# An Antibody Fv on the Helical Face of a Bacterial Monooxygenase

The target is an antibiotic biosynthesis monooxygenase from the bacterium *Luteitalea pratensis*; the sequence shown may be one domain of it. The binder is an antibody Fv, a heavy and a light variable domain, marked here by the prefixes H: and L:. Residues are numbered sequentially along each chain, not by an antibody numbering scheme.

Structures and outcomes alike are computed rather than measured, so whether any of these designs binds in reality is unknown.

Target sequence: MSEASVEVRVEWSVLPPQVDAVGGVLHALLSATRGEPGCRTCTLATDMGTLVTLRLREVWDSEDALRQHLRSPRFEALASLLESAITQPRVEFVLPTGTRGFEYARGVRDAIEGTR

Starting binder: VH: EVQLQESGPSLVKPSQTLSLTCSVTGDSSSLGSWSWIRKFPGNKLEYMGYIGRTGWISYHPSLKSRISITRDTSKNQHYLQLSSVTTEDTATYYCANLLSGYWGEGTLVTVSA VL: DIVLTQSPATLSVTPGDSVSLSCRASQSVYKLLHWYQQKSHESPRLLIKYASNLESGIPSRFSGSGSGTDFTLSINSVETEDFGMYFCQQFFDRPLTFGGGTKLEIK

A model of the two together, with the target as the first chain:
Amino acid sequence: MSEASVEVRVEWSVLPPQVDAVGGVLHALLSATRGEPGCRTCTLATDMGTLVTLRLREVWDSEDALRQHLRSPRFEALASLLESAITQPRVEFVLPTGTRGFEYARGVRDAIEGTR
Amino acid sequence: EVQLQESGPSLVKPSQTLSLTCSVTGDSSSLGSWSWIRKFPGNKLEYMGYIGRTGWISYHPSLKSRISITRDTSKNQHYLQLSSVTTEDTATYYCANLLSGYWGEGTLVTVSA
Amino acid sequence: DIVLTQSPATLSVTPGDSVSLSCRASQSVYKLLHWYQQKSHESPRLLIKYASNLESGIPSRFSGSGSGTDFTLSINSVETEDFGMYFCQQFFDRPLTFGGGTKLEIK
Repeated sequence: MSEASVEVRVEWSVLPPQVDAVGGVLHALLSATRGEPGCRTCTLATDMGTLVTLRLREVWDSEDALRQHLRSPRFEALASLLESAITQPRVEFVLPTGTRGFEYARGVRDAIEGTR
Repeated sequence: EVQLQESGPSLVKPSQTLSLTCSVTGDSSSLGSWSWIRKFPGNKLEYMGYIGRTGWISYHPSLKSRISITRDTSKNQHYLQLSSVTTEDTATYYCANLLSGYWGEGTLVTVSA
Repeated sequence: DIVLTQSPATLSVTPGDSVSLSCRASQSVYKLLHWYQQKSHESPRLLIKYASNLESGIPSRFSGSGSGTDFTLSINSVETEDFGMYFCQQFFDRPLTFGGGTKLEIK
């Protein structure tokens, strides 16, 4: 039986001079992420304006695959990129049980590193 | 430009807790995640742990029972505590942002009786 | 743990020579590898990020190449300020690890 796919949606903005540096990091991260077990798609879109808005969409075969990704340094590196954001980044995890915010990722990582 | 400076005692006795502060100055508005790394005698570097802008914490598995990384965002400071130290914890300790490549100057901590 | 093996351990050269330093990973790290320089009594300085991206302010005589398991740092026409230790570091998987280093020294 196939499991329901799950999604990650990330949106943030950077200043135009930051785009090249952020782009180089994203290229490396997306290439590695697309090679992870259970990654179905990983796409990036950009909207040009006074700020550059970046939209990342990931589709995973299962919540277990997504949870393994959230524990990886690759997700840590993405989180560090979000430090370049001009505004509060929007991070959503679209799960069978509903959409969760960033606290979902913290909980997944705490279960591995901080669980008793 | 961002500058990092480690501070704390340079000598710690075995079984005590090593406590270090990383102070961040300059334009750090685009940086909010920090790692602690140590360099042993013999030039071996060890990643110790990380605290992210959102409060994410990750520790090296070998240290997770003895390490604590915390922060005070109002002071722009990050803290390392390493408990139950031994002479094997003698090293130069750095705070850094590993993705951007900003490192502090490092502080030598010697653990001896 | 992903082991990074750097070779040679020591490389003795004359200023003006061109050199290549190797970093080999025990499993694929894709392009998630950084190169650092560390001189005596200094903190590490980032040279190359993501295998091949030259950090701002680093002289163009430095370059990086590779992906997967085999990575190279190249220095074209070594200058006297280039002598010191060079480390690679991966951030593909936990725990994050560093290579053992290559010492670049004057012949």

## The site and the starting interface

The binding site lies mostly on helices. One part is nonpolar, with target Val25, Ala28, Leu29 and Ala32 close together in sequence, and target Phe75, Ala77, Phe102 and Ala105 adding further greasy surface. Charged residues are interspersed: target Arg71, Arg74, Glu76, Glu83, Arg106, Arg109 and Asp110. A binder here must cover small nonpolar side chains while satisfying a good deal of charge.

In the starting model, the light chain covers the first nonpolar part. L:Tyr30 and L:Leu32, in CDR-L1, meet target Ala32, and L:Tyr50, in CDR-L2, rests on target Val25 and Ala28. In CDR-L3, L:Phe92 lies against target Ala32 and Arg74, L:Arg94 pairs with target Glu76, and L:Leu96 touches target Pro73. On the heavy chain, H:Arg53, H:Thr54 and H:Trp56 of CDR-H2 reach target Glu83, Phe102, Phe75 and Arg109, while H:Leu99 of CDR-H3 contacts target Ala77.

Each variant below is compared with the reference, meaning the best design up to that point.

## L:Y30H

Predicted affinity annotation (L:Y30H): a large decline from the reference, which stays as it was. In the reference, L:Tyr30 sits in CDR-L1 with its ring against target Ala32. The model does not place the histidine reliably, so its contacts cannot be described. Histidine's ring is smaller and more polar than tyrosine's, and probably covers a nonpolar alanine less well.

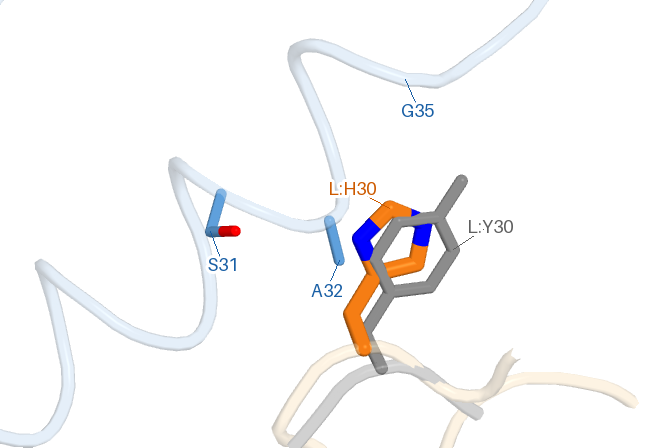
Close-up of L:Y30H, with the old side chain in gray, the new one in orange, and target Ser31, Ala32 and Gly35 in blue. Here and below, any dashes link polar atoms that lie close in one sampled model; the text goes by what most predictions agree on, which may be fewer bonds.

## H:W56Q

Where H:W56Q is made, this binder's predicted affinity is about the same, and the reference is kept. H:Trp56, in CDR-H2, spreads over target Phe75, Phe102 and Arg109. The glutamine retains only the contact with target Arg109. Losing both phenylalanine contacts might be expected to cost something, and the contacts do not explain why it does not. The indole may simply contribute less than its size suggests.

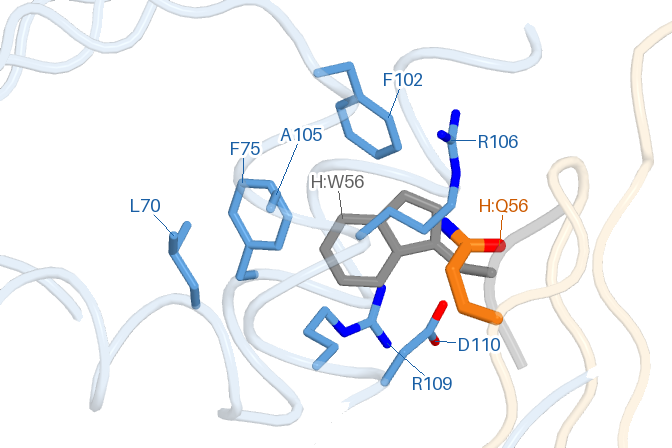
Close-up of H:W56Q beside target Phe75, Phe102, Arg106 and Arg109.

## L:F92N

For the binder in complex with the target, the L:F92N variant is predicted to be an affinity-enhancing change, and it becomes the new reference. L:Phe92, in CDR-L3, lies against target Ala32 and Arg74, and its backbone hydrogen-bonds to Arg74. The asparagine keeps that backbone bond, gives up the packing, and adds a hydrogen bond from its own side chain to Arg74. A likely reason is polarity: an amide suits a charged arginine better than a phenyl ring does.

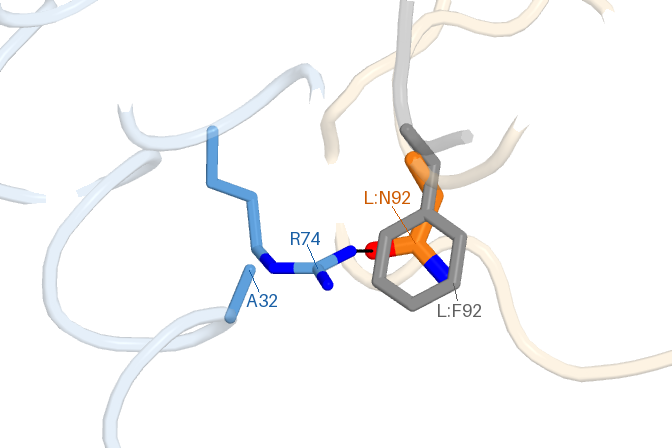
Close-up of L:F92N, with target Ala32 and Arg74 drawn.

## H:L31F

Comment attached to H:L31F: by prediction, it seems to hurt binding badly. The reference, with L:Asn92, is unchanged. H:Leu31 belongs to CDR-H1 and has no steady contact with the target, and the phenylalanine is not placed with confidence. Contacts therefore offer no explanation. Perhaps the bulkier aromatic side chain disturbs the loop around it.

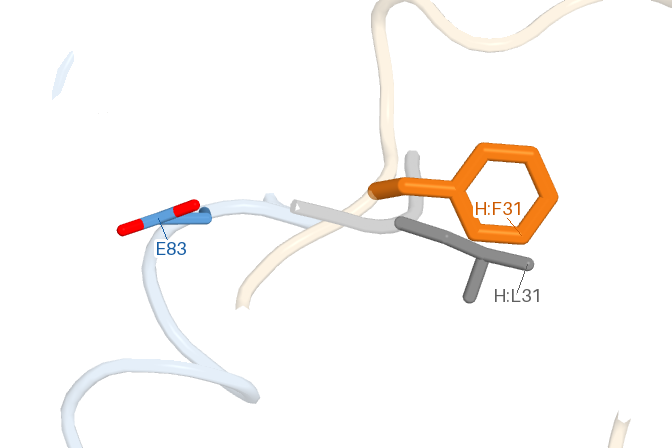
Close-up of H:L31F, with target Glu83 drawn.

## H:S30N

Following H:S30N, the binder–target complex shows essentially unchanged predicted binding, and the substitution is not carried forward. H:Ser30, also in CDR-H1, only grazes target Glu83. The asparagine does much the same, with a marginal touch on target Ser84 as well. The position appears to lie at the rim, where a slightly longer polar side chain finds little to do.

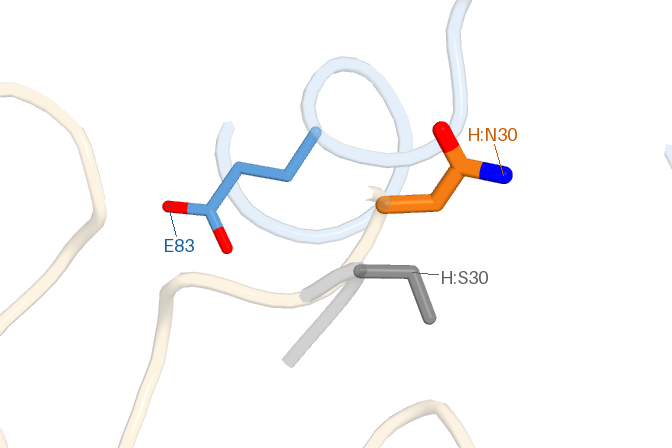
Close-up of H:S30N, with target Glu83 drawn.

## L:N92D

L:N92D vs. the reference (predicted binding): a plain advantage to the reference, which keeps its asparagine. Both residues form the backbone hydrogen bond to target Arg74. The difference is in the side chain: asparagine hydrogen-bonds to Arg74, whereas aspartate forms a salt bridge with it. On paper the salt bridge looks like the stronger partner, so the contacts do not account for the result. One possibility is that removing water from a full negative charge costs more than the pairing returns.

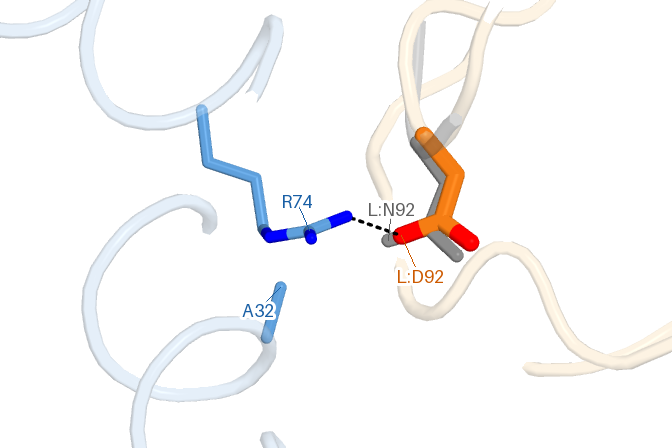
Close-up of L:N92D, with target Ala32 and Arg74 drawn.

## L:Y50N

Predicted affinity annotation (L:Y50N): a large decline from the reference, which remains in place. L:Tyr50, in CDR-L2, covers target Val25, Ala28 and Leu29. The modelled position of the asparagine is too uncertain to interpret. Asparagine is small and polar, so it probably cannot replace a broad aromatic ring over this nonpolar surface.

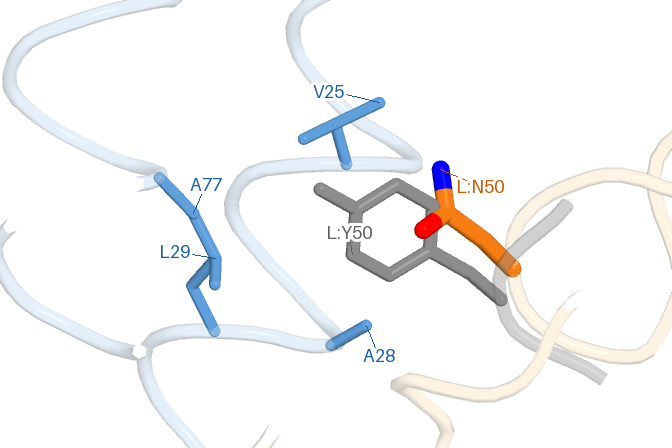
Close-up of L:Y50N, the variant laid onto the earlier design's pose, with target Val25, Ala28, Leu29 and Ala77 drawn.

## L:Y30E + L:N92F

Where L:Y30E + L:N92F is made, this binder's predicted affinity slips a long way, and neither substitution is kept. L:Glu30 still touches target Ala32, as the tyrosine does. L:Phe92 keeps the backbone bond to target Arg74 and packs against that residue, but the side-chain hydrogen bond is gone. Elsewhere, the backbone of H:Arg53 gains a hydrogen bond to target Glu83, and H:Leu99 loses target Ala77. A negative charge against a nonpolar alanine is a plausible part of the problem, but the two substitutions cannot be separated here.

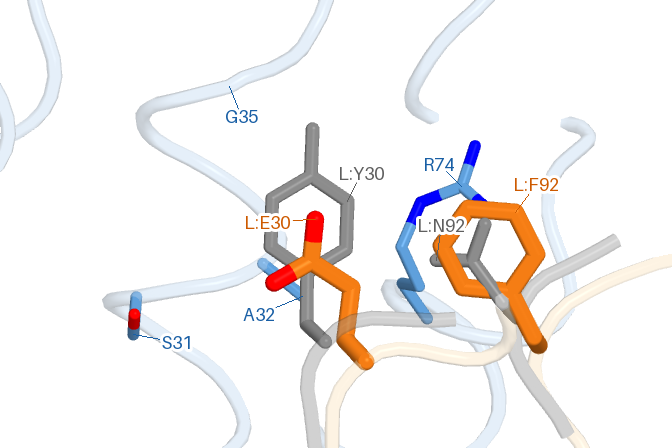
Close-up of L:Y30E + L:N92F, with target Ser31, Ala32, Gly35 and Arg74 drawn.

## L:Y30G

For the binder in complex with the target, the L:Y30G variant is predicted to be a strongly affinity-reducing change, and the reference stands. Glycine removes the side chain that L:Tyr30 lays against target Ala32, and the model gives no trustworthy placement for what remains. The simplest inference is that the lost aromatic surface matters, though a more flexible loop could also contribute.

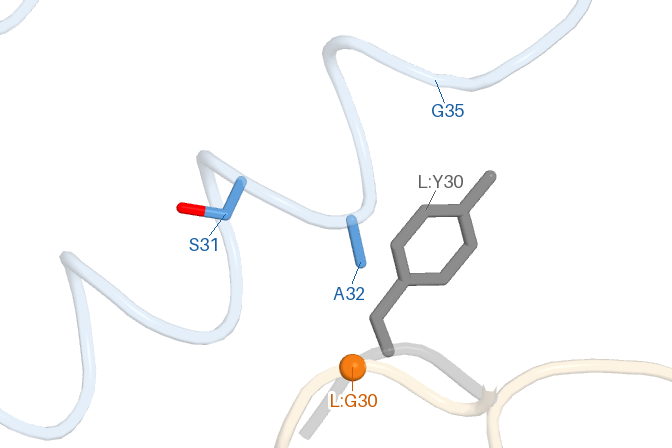
Close-up of L:Y30G, with target Ser31, Ala32 and Gly35 drawn.

## H:L99H + L:R94Y

Comment attached to H:L99H + L:R94Y: by prediction, the pair seems to help binding, and both substitutions enter the reference. In CDR-H3, H:Leu99 touches target Ala77, while H:His99 reaches target Glu76, Ala77 and Ser80. In CDR-L3, L:Arg94 packs on target Pro73, hydrogen-bonds through its side chain to the backbone of target Arg71 and pairs with target Glu76, but sits close to the like charge of target Arg109. L:Tyr94 gives up the salt bridge, packs on target Ser72 and Pro73, and forms a backbone hydrogen bond to target Arg116. Relief from the arginine–arginine repulsion may help, but the gain belongs to the pair and cannot be divided.

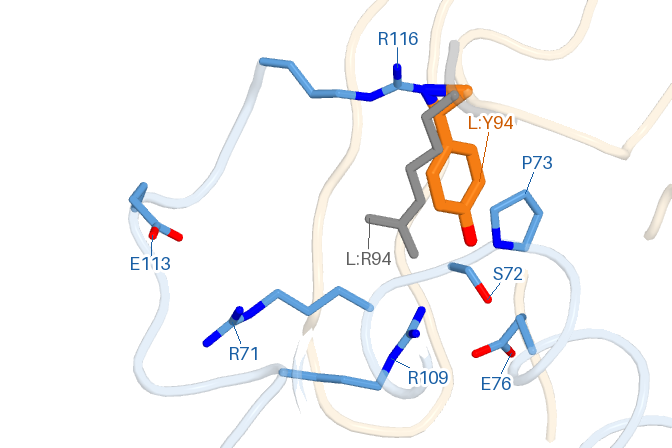
Close-up of the L:R94Y part of the pair, with target Ser72, Pro73, Glu76, Arg109 and Arg116 among the residues drawn.

## H:G55N + L:N53T

Following H:G55N + L:N53T, the binder–target complex shows about the same predicted binding, and the reference is not altered. H:Gly55, in CDR-H2, lightly touches target Asp110, and L:Asn53, in CDR-L2, is just in reach of target Gly24 and Val25. Neither replacement makes a steady contact. With so little contact at either position beforehand, there was probably little to lose.

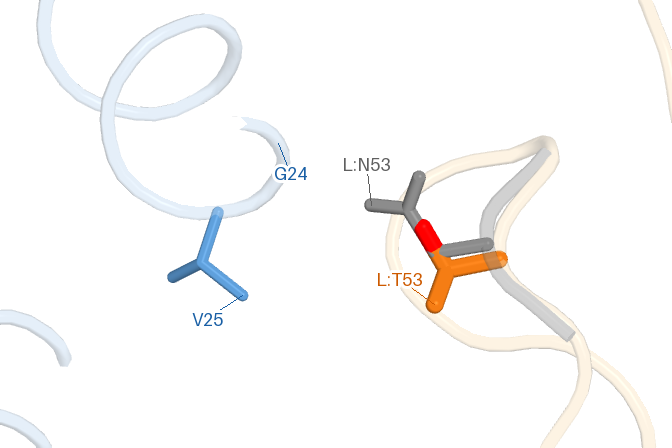
Close-up of the L:N53T part of the pair, with target Gly24 and Val25 drawn.

## L:N53L

L:N53L vs. the reference (predicted binding): a plain advantage to the variant, which becomes the reference. The marginal touch of L:Asn53 on target Gly24 and Val25 turns into real packing by the leucine. This comes despite losses on the heavy chain, where H:Tyr50 no longer hydrogen-bonds to target Arg109 and H:His99 no longer packs on target Glu76. A nonpolar side chain of this size probably suits the surface around Val25 better than a polar amide.

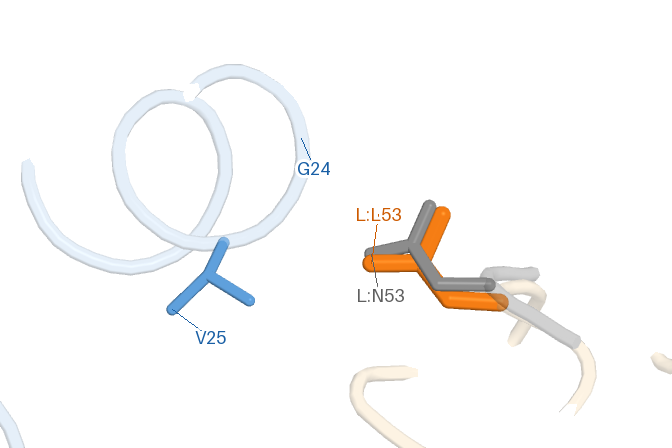
Close-up of L:N53L, with target Gly24 and Val25 drawn.

## H:S33H + L:Y30I

Predicted affinity annotation (H:S33H + L:Y30I): a large decline from the reference, and neither substitution is adopted. H:Ser33, in CDR-H1, lightly touches target Ser80 and Glu83; the histidine packs on Ser80. L:Ile30 still contacts target Ala32. H:His99 recovers its contact with target Glu76, while L:Leu32 loses target Leu29. Isoleucine is nonpolar but lacks an aromatic ring, which may matter at position 30, though the pairing leaves the cause open.

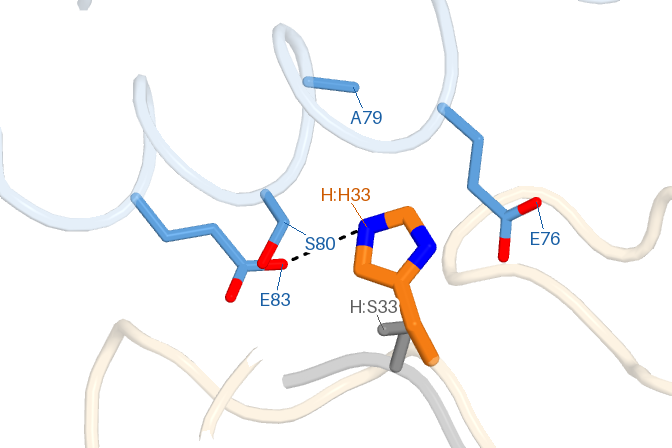
Close-up of the H:S33H part of the pair, with target Glu76, Ala79, Ser80 and Glu83 drawn.

## H:W56R + H:I57M

Where H:W56R + H:I57M is made, this binder's predicted affinity is roughly preserved, and the reference keeps its tryptophan and isoleucine. H:Trp56 now covers target Phe75, Ala79, Phe102, Ala105, Arg106 and Arg109. The arginine abandons all of these for a faint touch on target Ile112 and Gly114, perhaps because it is repelled by the target's own arginines. H:Met57 packs on target Gly114, where H:Ile57 only brushes target Glu113. H:Thr54 also loses target Phe102, and L:Tyr94 loses a hydrogen bond to target Arg109. The contacts do not show why so much change costs so little.

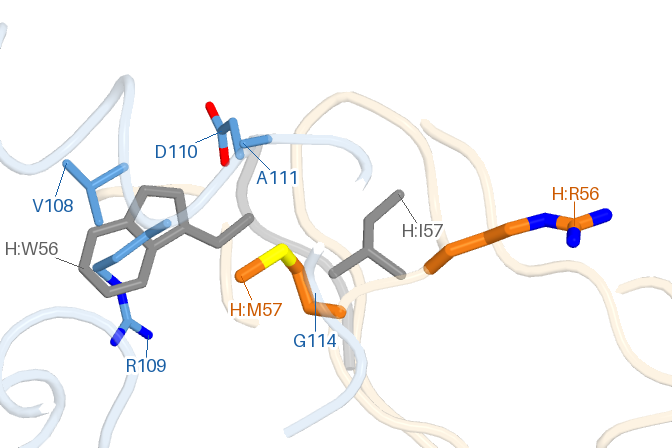
Close-up of H:W56R + H:I57M, the old binder laid onto the new pose, with target Arg109, Asp110 and Gly114 among the residues drawn.

## L:K31E

For the binder in complex with the target, the L:K31E variant is predicted to be a nearly affinity-neutral change, and the reference is retained. L:Lys31, in CDR-L1, has only a glancing contact with target Ala28. The glutamate is equally marginal, reaching target His27 and Ala28. Even a reversal of charge seems to matter little where the side chain is barely engaged.

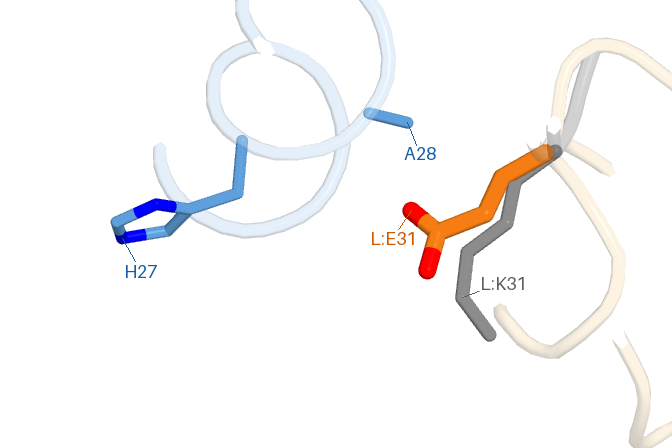
Close-up of L:K31E, with target His27 and Ala28 drawn.

## H:G55A

Comment attached to H:G55A: by prediction, it seems to make little difference to binding, and the glycine remains. Both residues touch target Asp110 only lightly. One added methyl group is a small change at a position with so little contact.

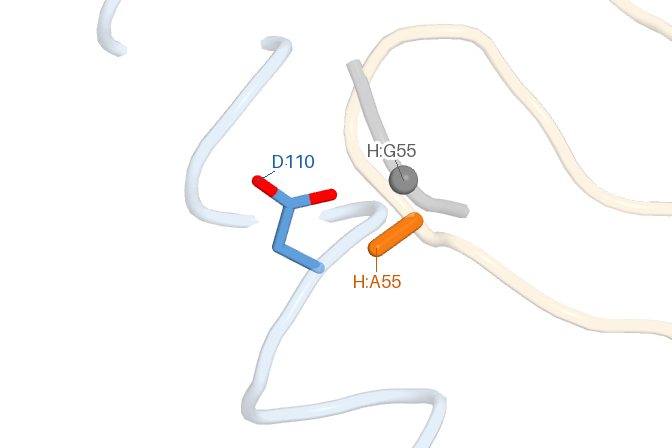
Close-up of H:G55A, the old binder laid onto the new pose, with target Asp110 drawn.

## H:T54E

Following H:T54E, the binder–target complex shows about the same predicted binding, and the threonine is kept. H:Thr54 packs on target Phe102 and Arg106. The glutamate loses Phe102 but forms a salt bridge with Arg106. In addition, the backbone of H:Gly32 hydrogen-bonds to target Glu83, and H:Tyr50 regains its hydrogen bond to target Arg109. The new polar contacts may be offset by the lost packing and the cost of taking a charge out of water.

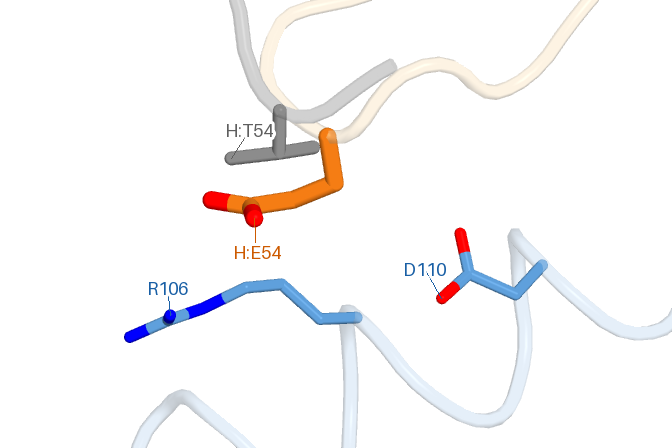
Close-up of H:T54E, the old binder laid onto the new pose, with target Arg106 and Asp110 drawn.

## L:Y50D

L:Y50D vs. the reference (predicted binding): a plain advantage to the reference, which keeps L:Tyr50. The tyrosine covers target Val25 and Ala28; the aspartate holds on to Ala28 alone. H:Thr54 also loses target Phe102. A small, charged side chain is probably a poor match for this nonpolar surface.

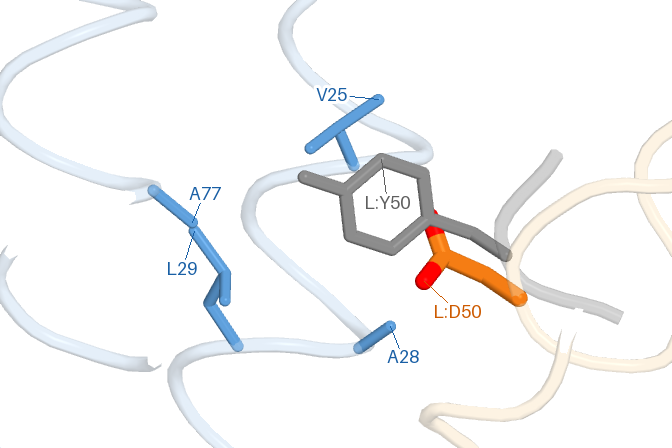
Close-up of L:Y50D, with target Val25, Ala28, Leu29 and Ala77 drawn.

## The final design

The best design is the starting binder with L:F92N, H:L99H, L:R94Y and L:N53L. It is predicted to be far better than the start.

Final binder: VH: EVQLQESGPSLVKPSQTLSLTCSVTGDSSSLGSWSWIRKFPGNKLEYMGYIGRTGWISYHPSLKSRISITRDTSKNQHYLQLSSVTTEDTATYYCANLHSGYWGEGTLVTVSA VL: DIVLTQSPATLSVTPGDSVSLSCRASQSVYKLLHWYQQKSHESPRLLIKYASLLESGIPSRFSGSGSGTDFTLSINSVETEDFGMYFCQQFNDYPLTFGGGTKLEIK

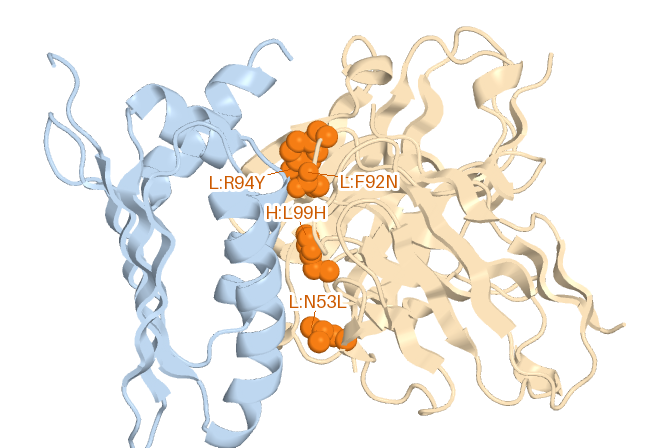
The whole final complex, with the target in pale blue, the binder in pale orange, and the side chains that differ from the start as orange spheres.

## What this target wants from a binder

The predictions favor a light chain that lays nonpolar and aromatic surface over the helix carrying target Val25, Ala28, Leu29 and Ala32. At L:30 they favor tyrosine. Histidine and glycine each fare far worse alone, as do glutamate and isoleucine within pairs. Since those last two still touch Ala32, contact alone does not seem to be enough. At L:50 a large aromatic side chain is again favored, with both asparagine and aspartate losing ground. At L:53, leucine gains by packing on Gly24 and Val25, whereas threonine, tried only in a pair, brings no gain.

Beside target Arg74, the predictions favor a neutral, hydrogen-bonding side chain: asparagine at L:92 outperforms phenylalanine and aspartate. A salt bridge is therefore not automatically an improvement. Around target Glu76, Pro73 and Ala77, histidine at H:99 and tyrosine at L:94 work well together, but their separate contributions remain unknown.

The heavy-chain rim is more forgiving. Substitutions at H:30, H:54 and H:55 change little, and even H:56, with its broad contacts, tolerates glutamine alone and arginine in a pair. L:31 is similarly permissive. H:31 is the warning: it makes no steady contact, yet phenylalanine there is predicted to be very damaging.

What to avoid, then, is small or charged side chains against the nonpolar light-chain surface, and added bulk at H:31. The more promising course is to keep L:Tyr30 and L:Tyr50, and to look for marginal contacts beside nonpolar target residues that a better-matched side chain could fill.